The target is a xylose isomerase-like TIM barrel domain-containing protein from Haloferax sp. Atlit-12N, possibly just one domain of it: MDTVVLPYLDAAHFDSAEAVTETAALVESVAVPLKDAGFDFCYHNHDHELTSVSGEYETALDLLAAELETVDLELDVGWVQAAGHDPVTFLERHADHIDLVHAKDIVTATRTPVEAGTGDVDFKAIEVAVRDAGCSWAIYEHDSPSDPLDSLSHGAGFLSAWKKR

The starting binder is a nanobody (VHH): QVQLVESGGGLVQAGGSLRLSCAASGYISRIVSMGWYRQAPGKERELVAGIIPMFGFEYYADSVKGRFTISRDNAKNTVYLQMNSLKPEDTAVYYCAAIVNYRGIKYYWGQGTQVTVSS

Here is the predicted structure of the unmutated complex.
Amino acid sequence: MDTVVLPYLDAAHFDSAEAVTETAALVESVAVPLKDAGFDFCYHNHDHELTSVSGEYETALDLLAAELETVDLELDVGWVQAAGHDPVTFLERHADHIDLVHAKDIVTATRTPVEAGTGDVDFKAIEVAVRDAGCSWAIYEHDSPSDPLDSLSHGAGFLSAWKKR
Amino acid sequence: QVQLVESGGGLVQAGGSLRLSCAASGYISRIVSMGWYRQAPGKERELVAGIIPMFGFEYYADSVKGRFTISRDNAKNTVYLQMNSLKPEDTAVYYCAAIVNYRGIKYYWGQGTQVTVSS
């Protein structure tokens, strides 16, 4: 099954609980035609979604995960850590909503993606958490002919199709 | 509410081409996706191709990949389906669809246009 990844939505989508609820509805509406076409659909986070919102959830990404119905997360653990949150705890909290874990490394102080093993991410703890959650994971470098960041440079978001397995 | 008007259907020999168009009007600001579905006699309606305007993403049923191309006029809510290398099994009524997110997900359908591919 091919998975389509929505690689980025800007900060306005996450700056209040109401905005997050509207964002969940938007993302779910995009999923309808894609699932009709036989795709799975995921949202890929960066660090800005880990902003605080009012209510019972610690971050906007927590609230998004709780409100999404058919769309899963592709969790980027490096960006979660860059935002000052524990990616292991986040993954455990939302295991049922996470289809894929992006195991990129990052230098937390500069929020800079780096080669695995050269940054601050505890991949040993992530590996255990991924296994316990029963989700998939990958180190995302040159795994597809199009880079998700290249799709963002167009000035409108591109969805990228990603063949898993 | 959204109104959809299709055009471009007809009779064509196998190997030929047709171009369908669909113009959307009404409350078009909430359209999430536009696309084409088809229904042959005795069969269920099936996806042919679609486009998500917000992201410029196009998708196709496996049976038409490489032969059909969906496109959108950026200035209008009009989508086109260029159908090349047509086969008799492409014979169907083709329906334009718009998927709207307004108080839930709603499908709007055009009246349909007949495409007949003779062998």

The site centres on a helical stretch of the target, from Ala25 to Ala37, with Val4 and Leu6 on a strand and Leu9 and Phe39 in loops. It is mostly hydrophobic, with Ser29 and Asp36 as polar exceptions. The nanobody lays CDR2 across the nonpolar side chains, while CDR1 and CDR3 meet the helix around the target's Ser29 and Pro33. Residues are numbered straight along each chain, without an antibody numbering scheme. All structures and binding outcomes here are computed from models of the complex, and none is measured.

What happens when the nanobody takes Phe57→Tyr and Asn101→Pro together? Phe57, in CDR2, rests on the target's Val4 and Leu34, and Asn101, in CDR3, touches its Ser29. The pair is predicted to destabilize the complex strongly, so the starting design remains the running best. The model finds no convincing placement for this candidate. A hydroxyl near hydrophobic residues or a stiffened CDR3 could be responsible, and this comparison cannot separate them.

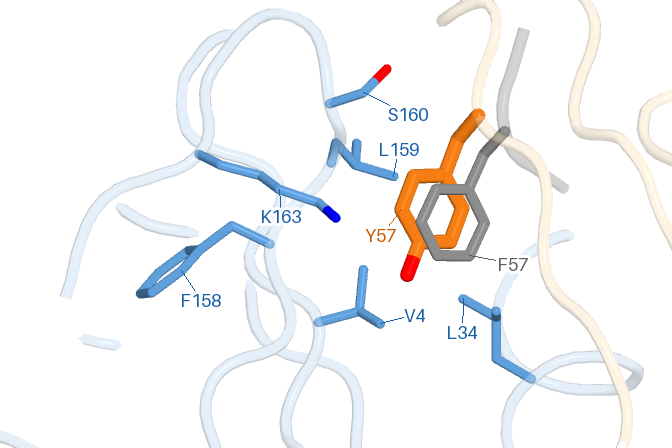
Phe57→Tyr near the target's Val4 and Leu34, with the old side chain in gray, the new one in orange and target residues in blue. Only one of the repeated predictions is pictured each time, with dashes for its possible hydrogen bonds; a bond that most other predictions lack is treated as absent in the text.

How does Tyr102→Arg fare in CDR3? The tyrosine has no steady contact with the target. The substitution is predicted to destabilize the complex and is dropped. Arginine makes no lasting contact either, so the interface does not explain the result.

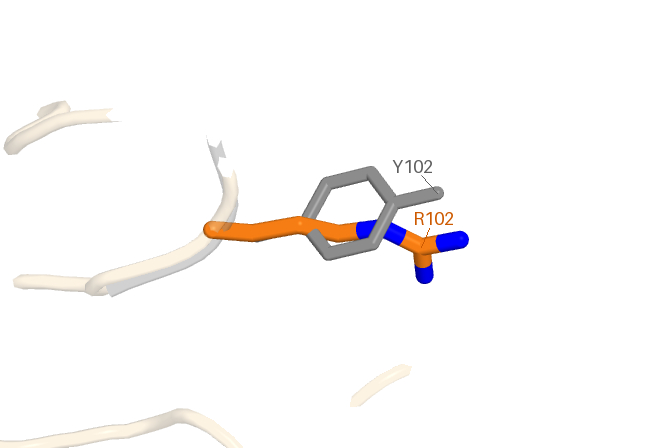
Tyr102→Arg, with no target residue close enough to draw.

What about reversing a charge in CDR2 with Glu58→Arg? The glutamate also sits clear of the target. This candidate is predicted to stabilize the complex and becomes the running best. Arg58 gains no steady partner. The target is rich in acidic residues, so a more positive nanobody may suit it at long range, but that is tentative, since arginine did not help at position 102.

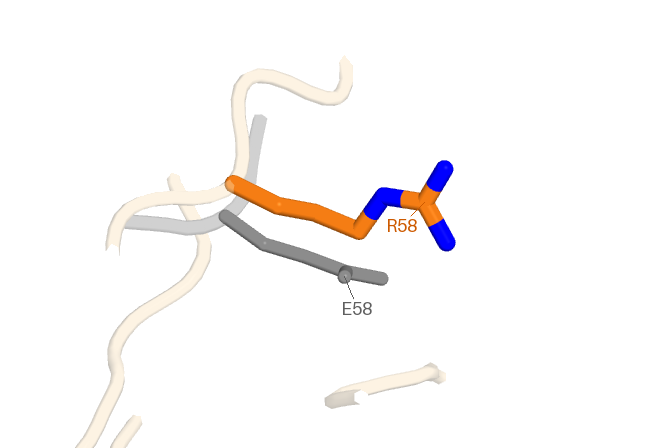
Glu58→Arg, with no target residue near enough to appear.

What does Phe55→His do? In the running best, this CDR2 ring lies against the target's Val4, Leu6 and Phe41. The prediction is a sharply destabilized complex, and phenylalanine stays. No reliable pose emerges. Histidine is aromatic too, but smaller and much more polar, which probably makes it a poor partner for this oily patch.

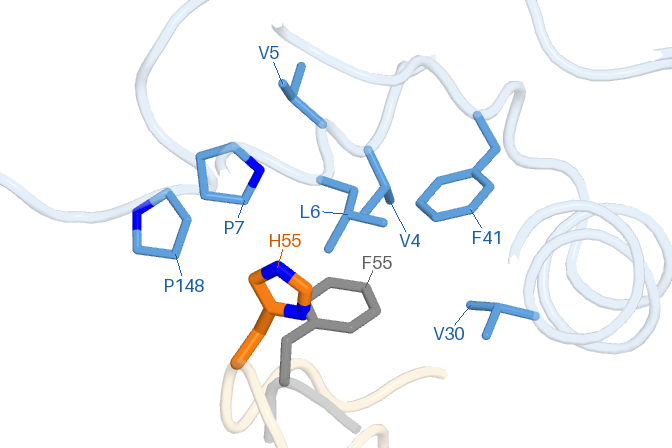
Phe55→His among target residues including Val4, Leu6, Val30 and Phe41.

How does the complex respond to Val32→Leu in the nanobody's CDR1? The valine only grazes the target's Ser29 and Pro33. The substitution is predicted to destabilize the complex greatly and is set aside. Leucine settles against Ser29, but the binder shifts, bringing its Asp62 close to the target's Asp2. The longer side chain may push the nanobody out of position, with the like charges adding to the cost.

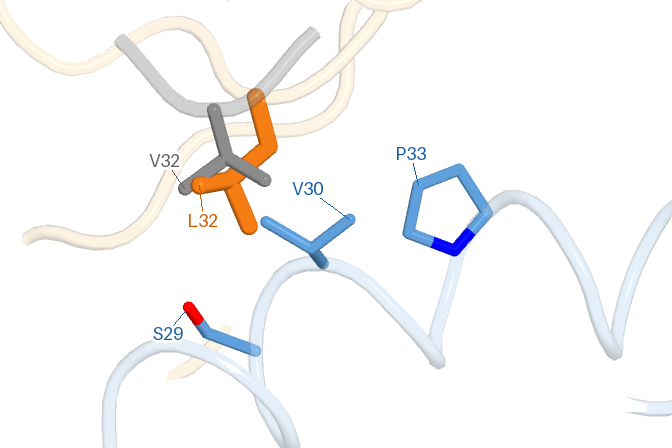
The nanobody's Val32→Leu beside the target's Ser29, Val30 and Pro33.

What if the substitution is Phe55→Thr? The ring being replaced is again the one on the target's Val4, Leu6 and Phe41. Strong destabilization is predicted, and the running best is unchanged. The model cannot dock this candidate with confidence. Threonine is short and carries a hydroxyl, so it likely leaves much of the hydrophobic patch uncovered.

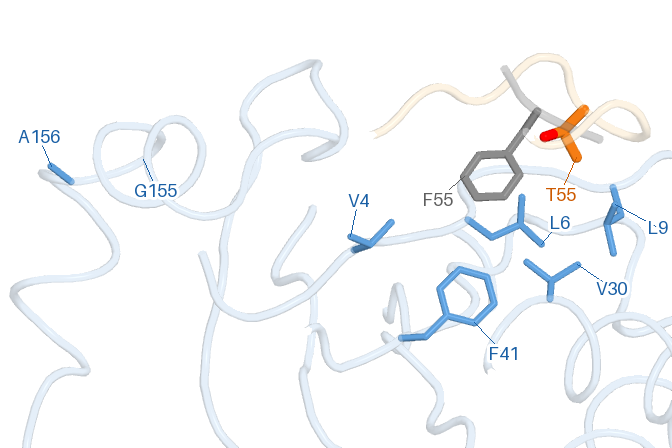
Phe55→Thr with nearby target residues including Val4, Leu6, Val30 and Phe41.

And Phe55→Gln, facing the same Val4, Leu6 and Phe41 of the target? This too is predicted to destabilize the complex severely, and it is not kept. Again there is no dependable pose. Glutamine reaches farther than threonine, but it ends in a polar amide, which suggests that length cannot stand in for a broad nonpolar face.

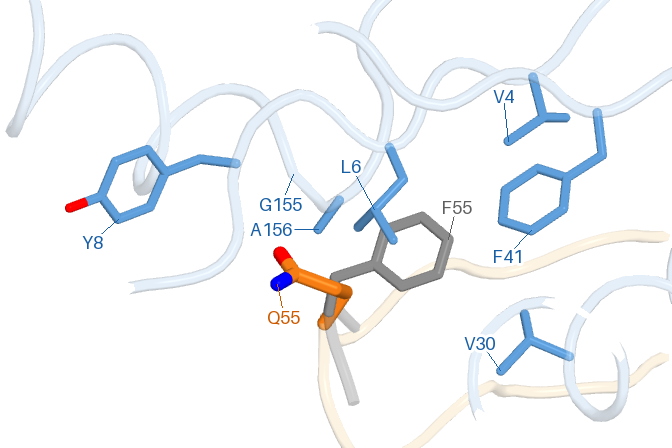
Phe55→Gln, laid onto the earlier design's pose, near the target's Val4, Leu6, Val30 and Phe41.

What comes of pairing Pro53→Ile with Ile99→Val? Pro53, in CDR2, has no regular target contact, while Ile99, in CDR3, leans on the target's Pro33. Together they are predicted to stabilize the complex, and both join Arg58 in the running best. Ile53 stays off the target, and Val99 keeps the contact with Pro33. Removing proline might let CDR2 relax, or valine might fit more neatly, but neither substitution can be credited alone.

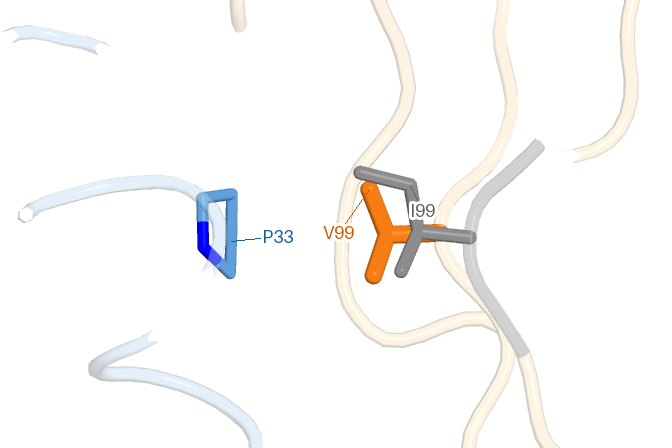
Ile99→Val next to the target's Pro33.

How do Val32→Arg and Asn101→Phe behave together? The nanobody's Val32 now nestles against the target's Ser29, Val30 and Pro33, and Asn101 touches Ser29. The candidate is predicted to destabilize the complex badly, so both substitutions are discarded. Its position on the target is unresolved. Two bulkier side chains may crowd the same part of the helix, in line with leucine at position 32, though either could be at fault.

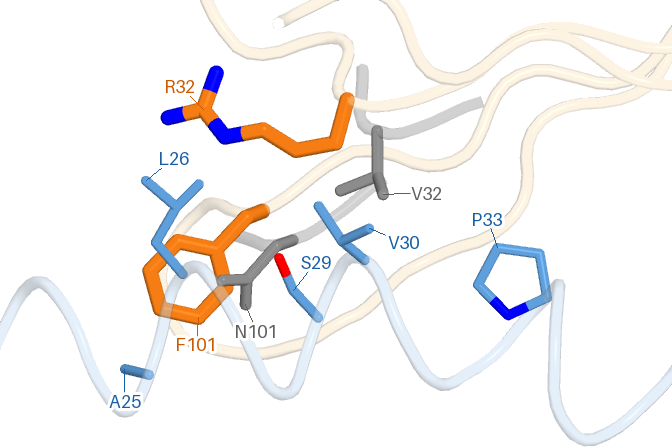
Val32→Arg and Asn101→Phe by the target's Ala25, Leu26, Ser29, Val30 and Pro33.

Where does Phe55→Val lead? Here the phenylalanine covers the target's Val4, Leu6, Val30 and Phe41. The complex is predicted to be far less stable, and Phe55 is retained. Valine just brushes Leu6, and the binder moves. Since valine is nonpolar, hydrophobicity alone appears insufficient. Taken with histidine, threonine and glutamine, it suggests that this position needs to be both large and nonpolar.

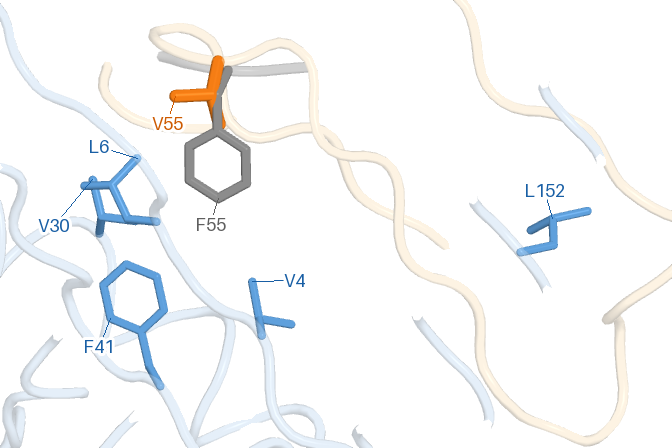
Phe55→Val near the target's Val4, Leu6, Val30, Phe41 and Leu152.

Does Arg30→Ser in CDR1 make a difference? This nanobody arginine has no stable partner on the target. Predicted stability is essentially unchanged, and the running best keeps Arg30. Serine makes no steady contact either. Losing a positive charge has no clear cost here, so net charge alone is unlikely to explain the gain from Arg58.

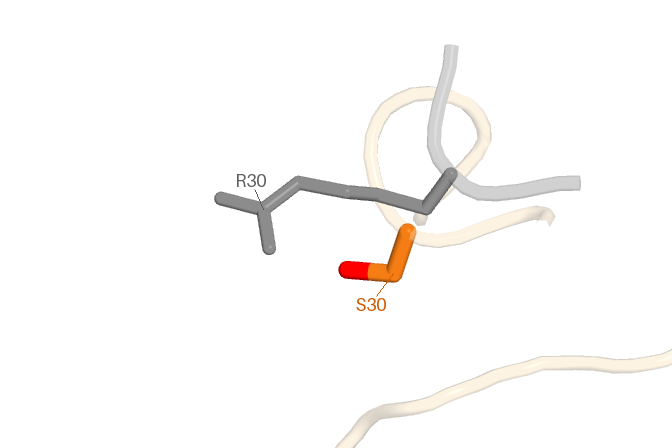
Arg30→Ser, with no target residue within drawing distance.

What is the effect of Ile105→Pro in CDR3? The isoleucine sits on the target's Ser29 and Val32. Proline is predicted to stabilize the complex, and this candidate becomes the running best. Pro105 touches the same residues, while elsewhere the nanobody's Met54 loses the target's Leu6 and its Phe55 loses Phe41. The contacts therefore do not account for the gain. One possibility is that proline holds the loop in a shape that suits the helix.

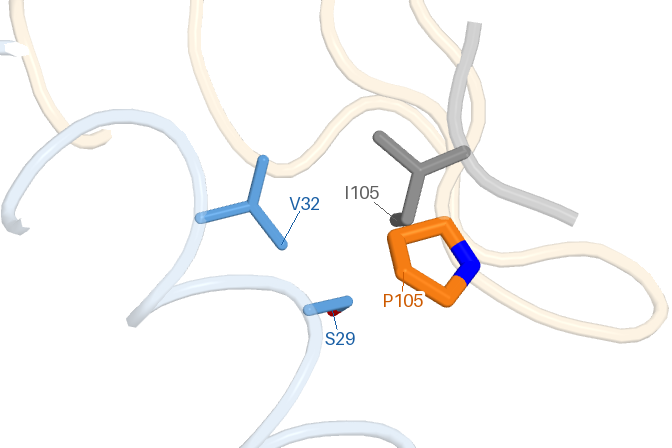
Ile105→Pro against the target's Ser29 and Val32.

How does Ile52→Met play out in CDR2? The isoleucine is tucked against the target's Val30 and Leu34. The substitution is predicted to destabilize the complex and is not carried forward. Methionine keeps those partners and adds Pro33. The nanobody also gains hydrogen bonds from Tyr37 to the target's Asp36 and from Asn101 to Ser29, and its Val99 reaches Ser29. Extra contacts need not mean a better design, and a compact, branched side chain may simply fit here better than a flexible one.

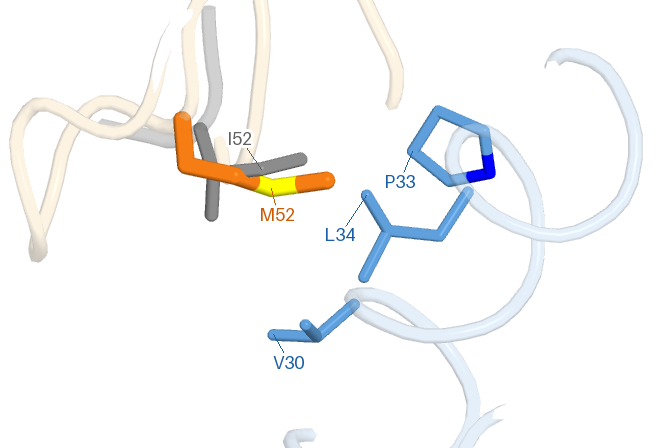
Ile52→Met beside the target's Val30, Pro33 and Leu34.

What does Phe57→Tyr do by itself? The nanobody's ring now lies on the target's Val4, Leu34 and Phe39. The predicted stability stays about level, so the running best keeps phenylalanine. Tyrosine holds on to Val4 and Leu34 but loses Phe39. The shared ring seems to do the work, and the hydroxyl is tolerated, which casts suspicion on Asn101→Pro in the first candidate.

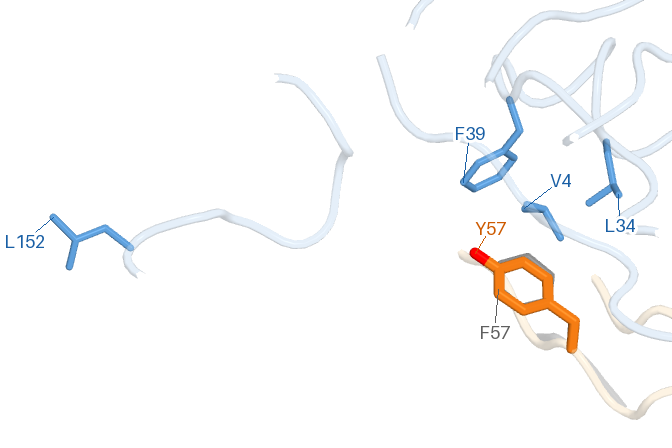
Phe57→Tyr near the target's Val4, Leu34, Phe39 and Leu152.

What about Ser33→Met in CDR1? The nanobody's serine touches the target's Pro33. This is predicted neither to stabilize nor to destabilize the complex appreciably, and serine stays. Methionine also meets Pro33, while the nanobody's neighbouring Val32 loses the target's Ser29. There appears to be room for a longer side chain, but little to gain from it.

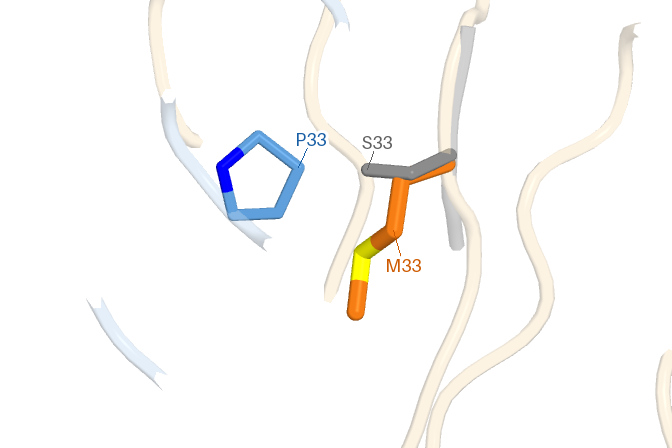
The nanobody's Ser33→Met next to the target's Pro33.

And how does Asn101→Pro fare on its own? The asparagine rests against the target's Ser29. A large destabilization of the complex is predicted, and the running best stands. Pro101 contacts Ala25 and Leu26 instead, and the nanobody's Ser33 and Val99 both lose the target's Pro33. New contacts from its Val32 to Leu26, Tyr37 to Asp36 and Tyr59 to Pro33 do not compensate. Proline probably bends CDR3 unfavorably here, in contrast to position 105, and could by itself explain the first candidate's result.

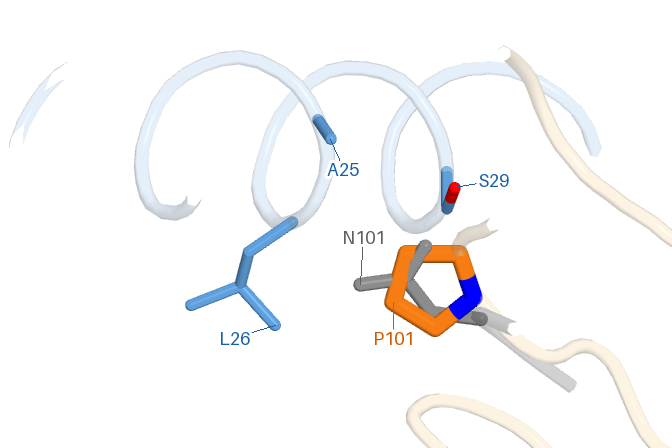
Asn101→Pro by the target's Ala25, Leu26 and Ser29.

The best design overall carries Pro53→Ile, Glu58→Arg, Ile99→Val and Ile105→Pro. It is predicted to form a much more stable complex than the starting nanobody, with moderate confidence in the modelled interface.

Its sequence is: QVQLVESGGGLVQAGGSLRLSCAASGYISRIVSMGWYRQAPGKERELVAGIIIMFGFRYYADSVKGRFTISRDNAKNTVYLQMNSLKPEDTAVYYCAAVVNYRGPKYYWGQGTQVTVSS

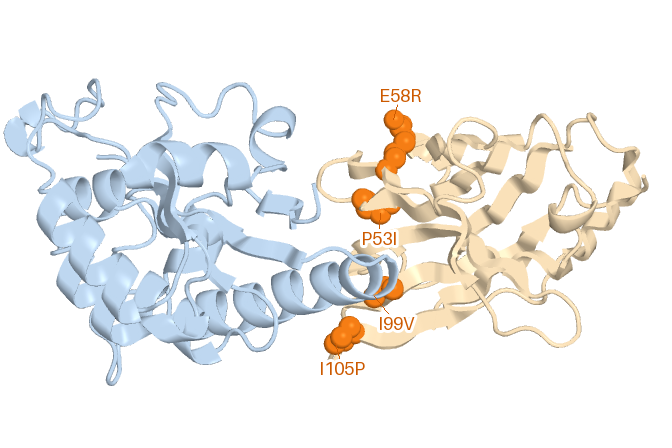
The whole final complex, with the target in pale blue, the binder in pale orange and the side chains that differ from the start as orange spheres.

For this target, the predictions favor a hydrophobic CDR2. That means a large nonpolar ring at nanobody position 55 over the target's Leu6, a branched isoleucine at 52 against Val30 and Leu34, and phenylalanine or tyrosine at 57 on Val4 and Leu34. The nanobody's Leu47, Met54 and Tyr59 extend this surface, and its Tyr107 hydrogen-bonds to the target's Asp36, although none of these was varied.

Along the target's helix, the predictions favor compact side chains on the nanobody: valine at 32, asparagine at 101 and proline at 105 around Ser29, with serine or methionine acceptable at 33. Valine at 99 is favored as a pair with isoleucine at 53. Away from direct contact, they prefer arginine at 58 and tyrosine at 102. They argue against small or polar residues at 55, added bulk at 32, methionine at 52, proline at 101 and arginine at 102.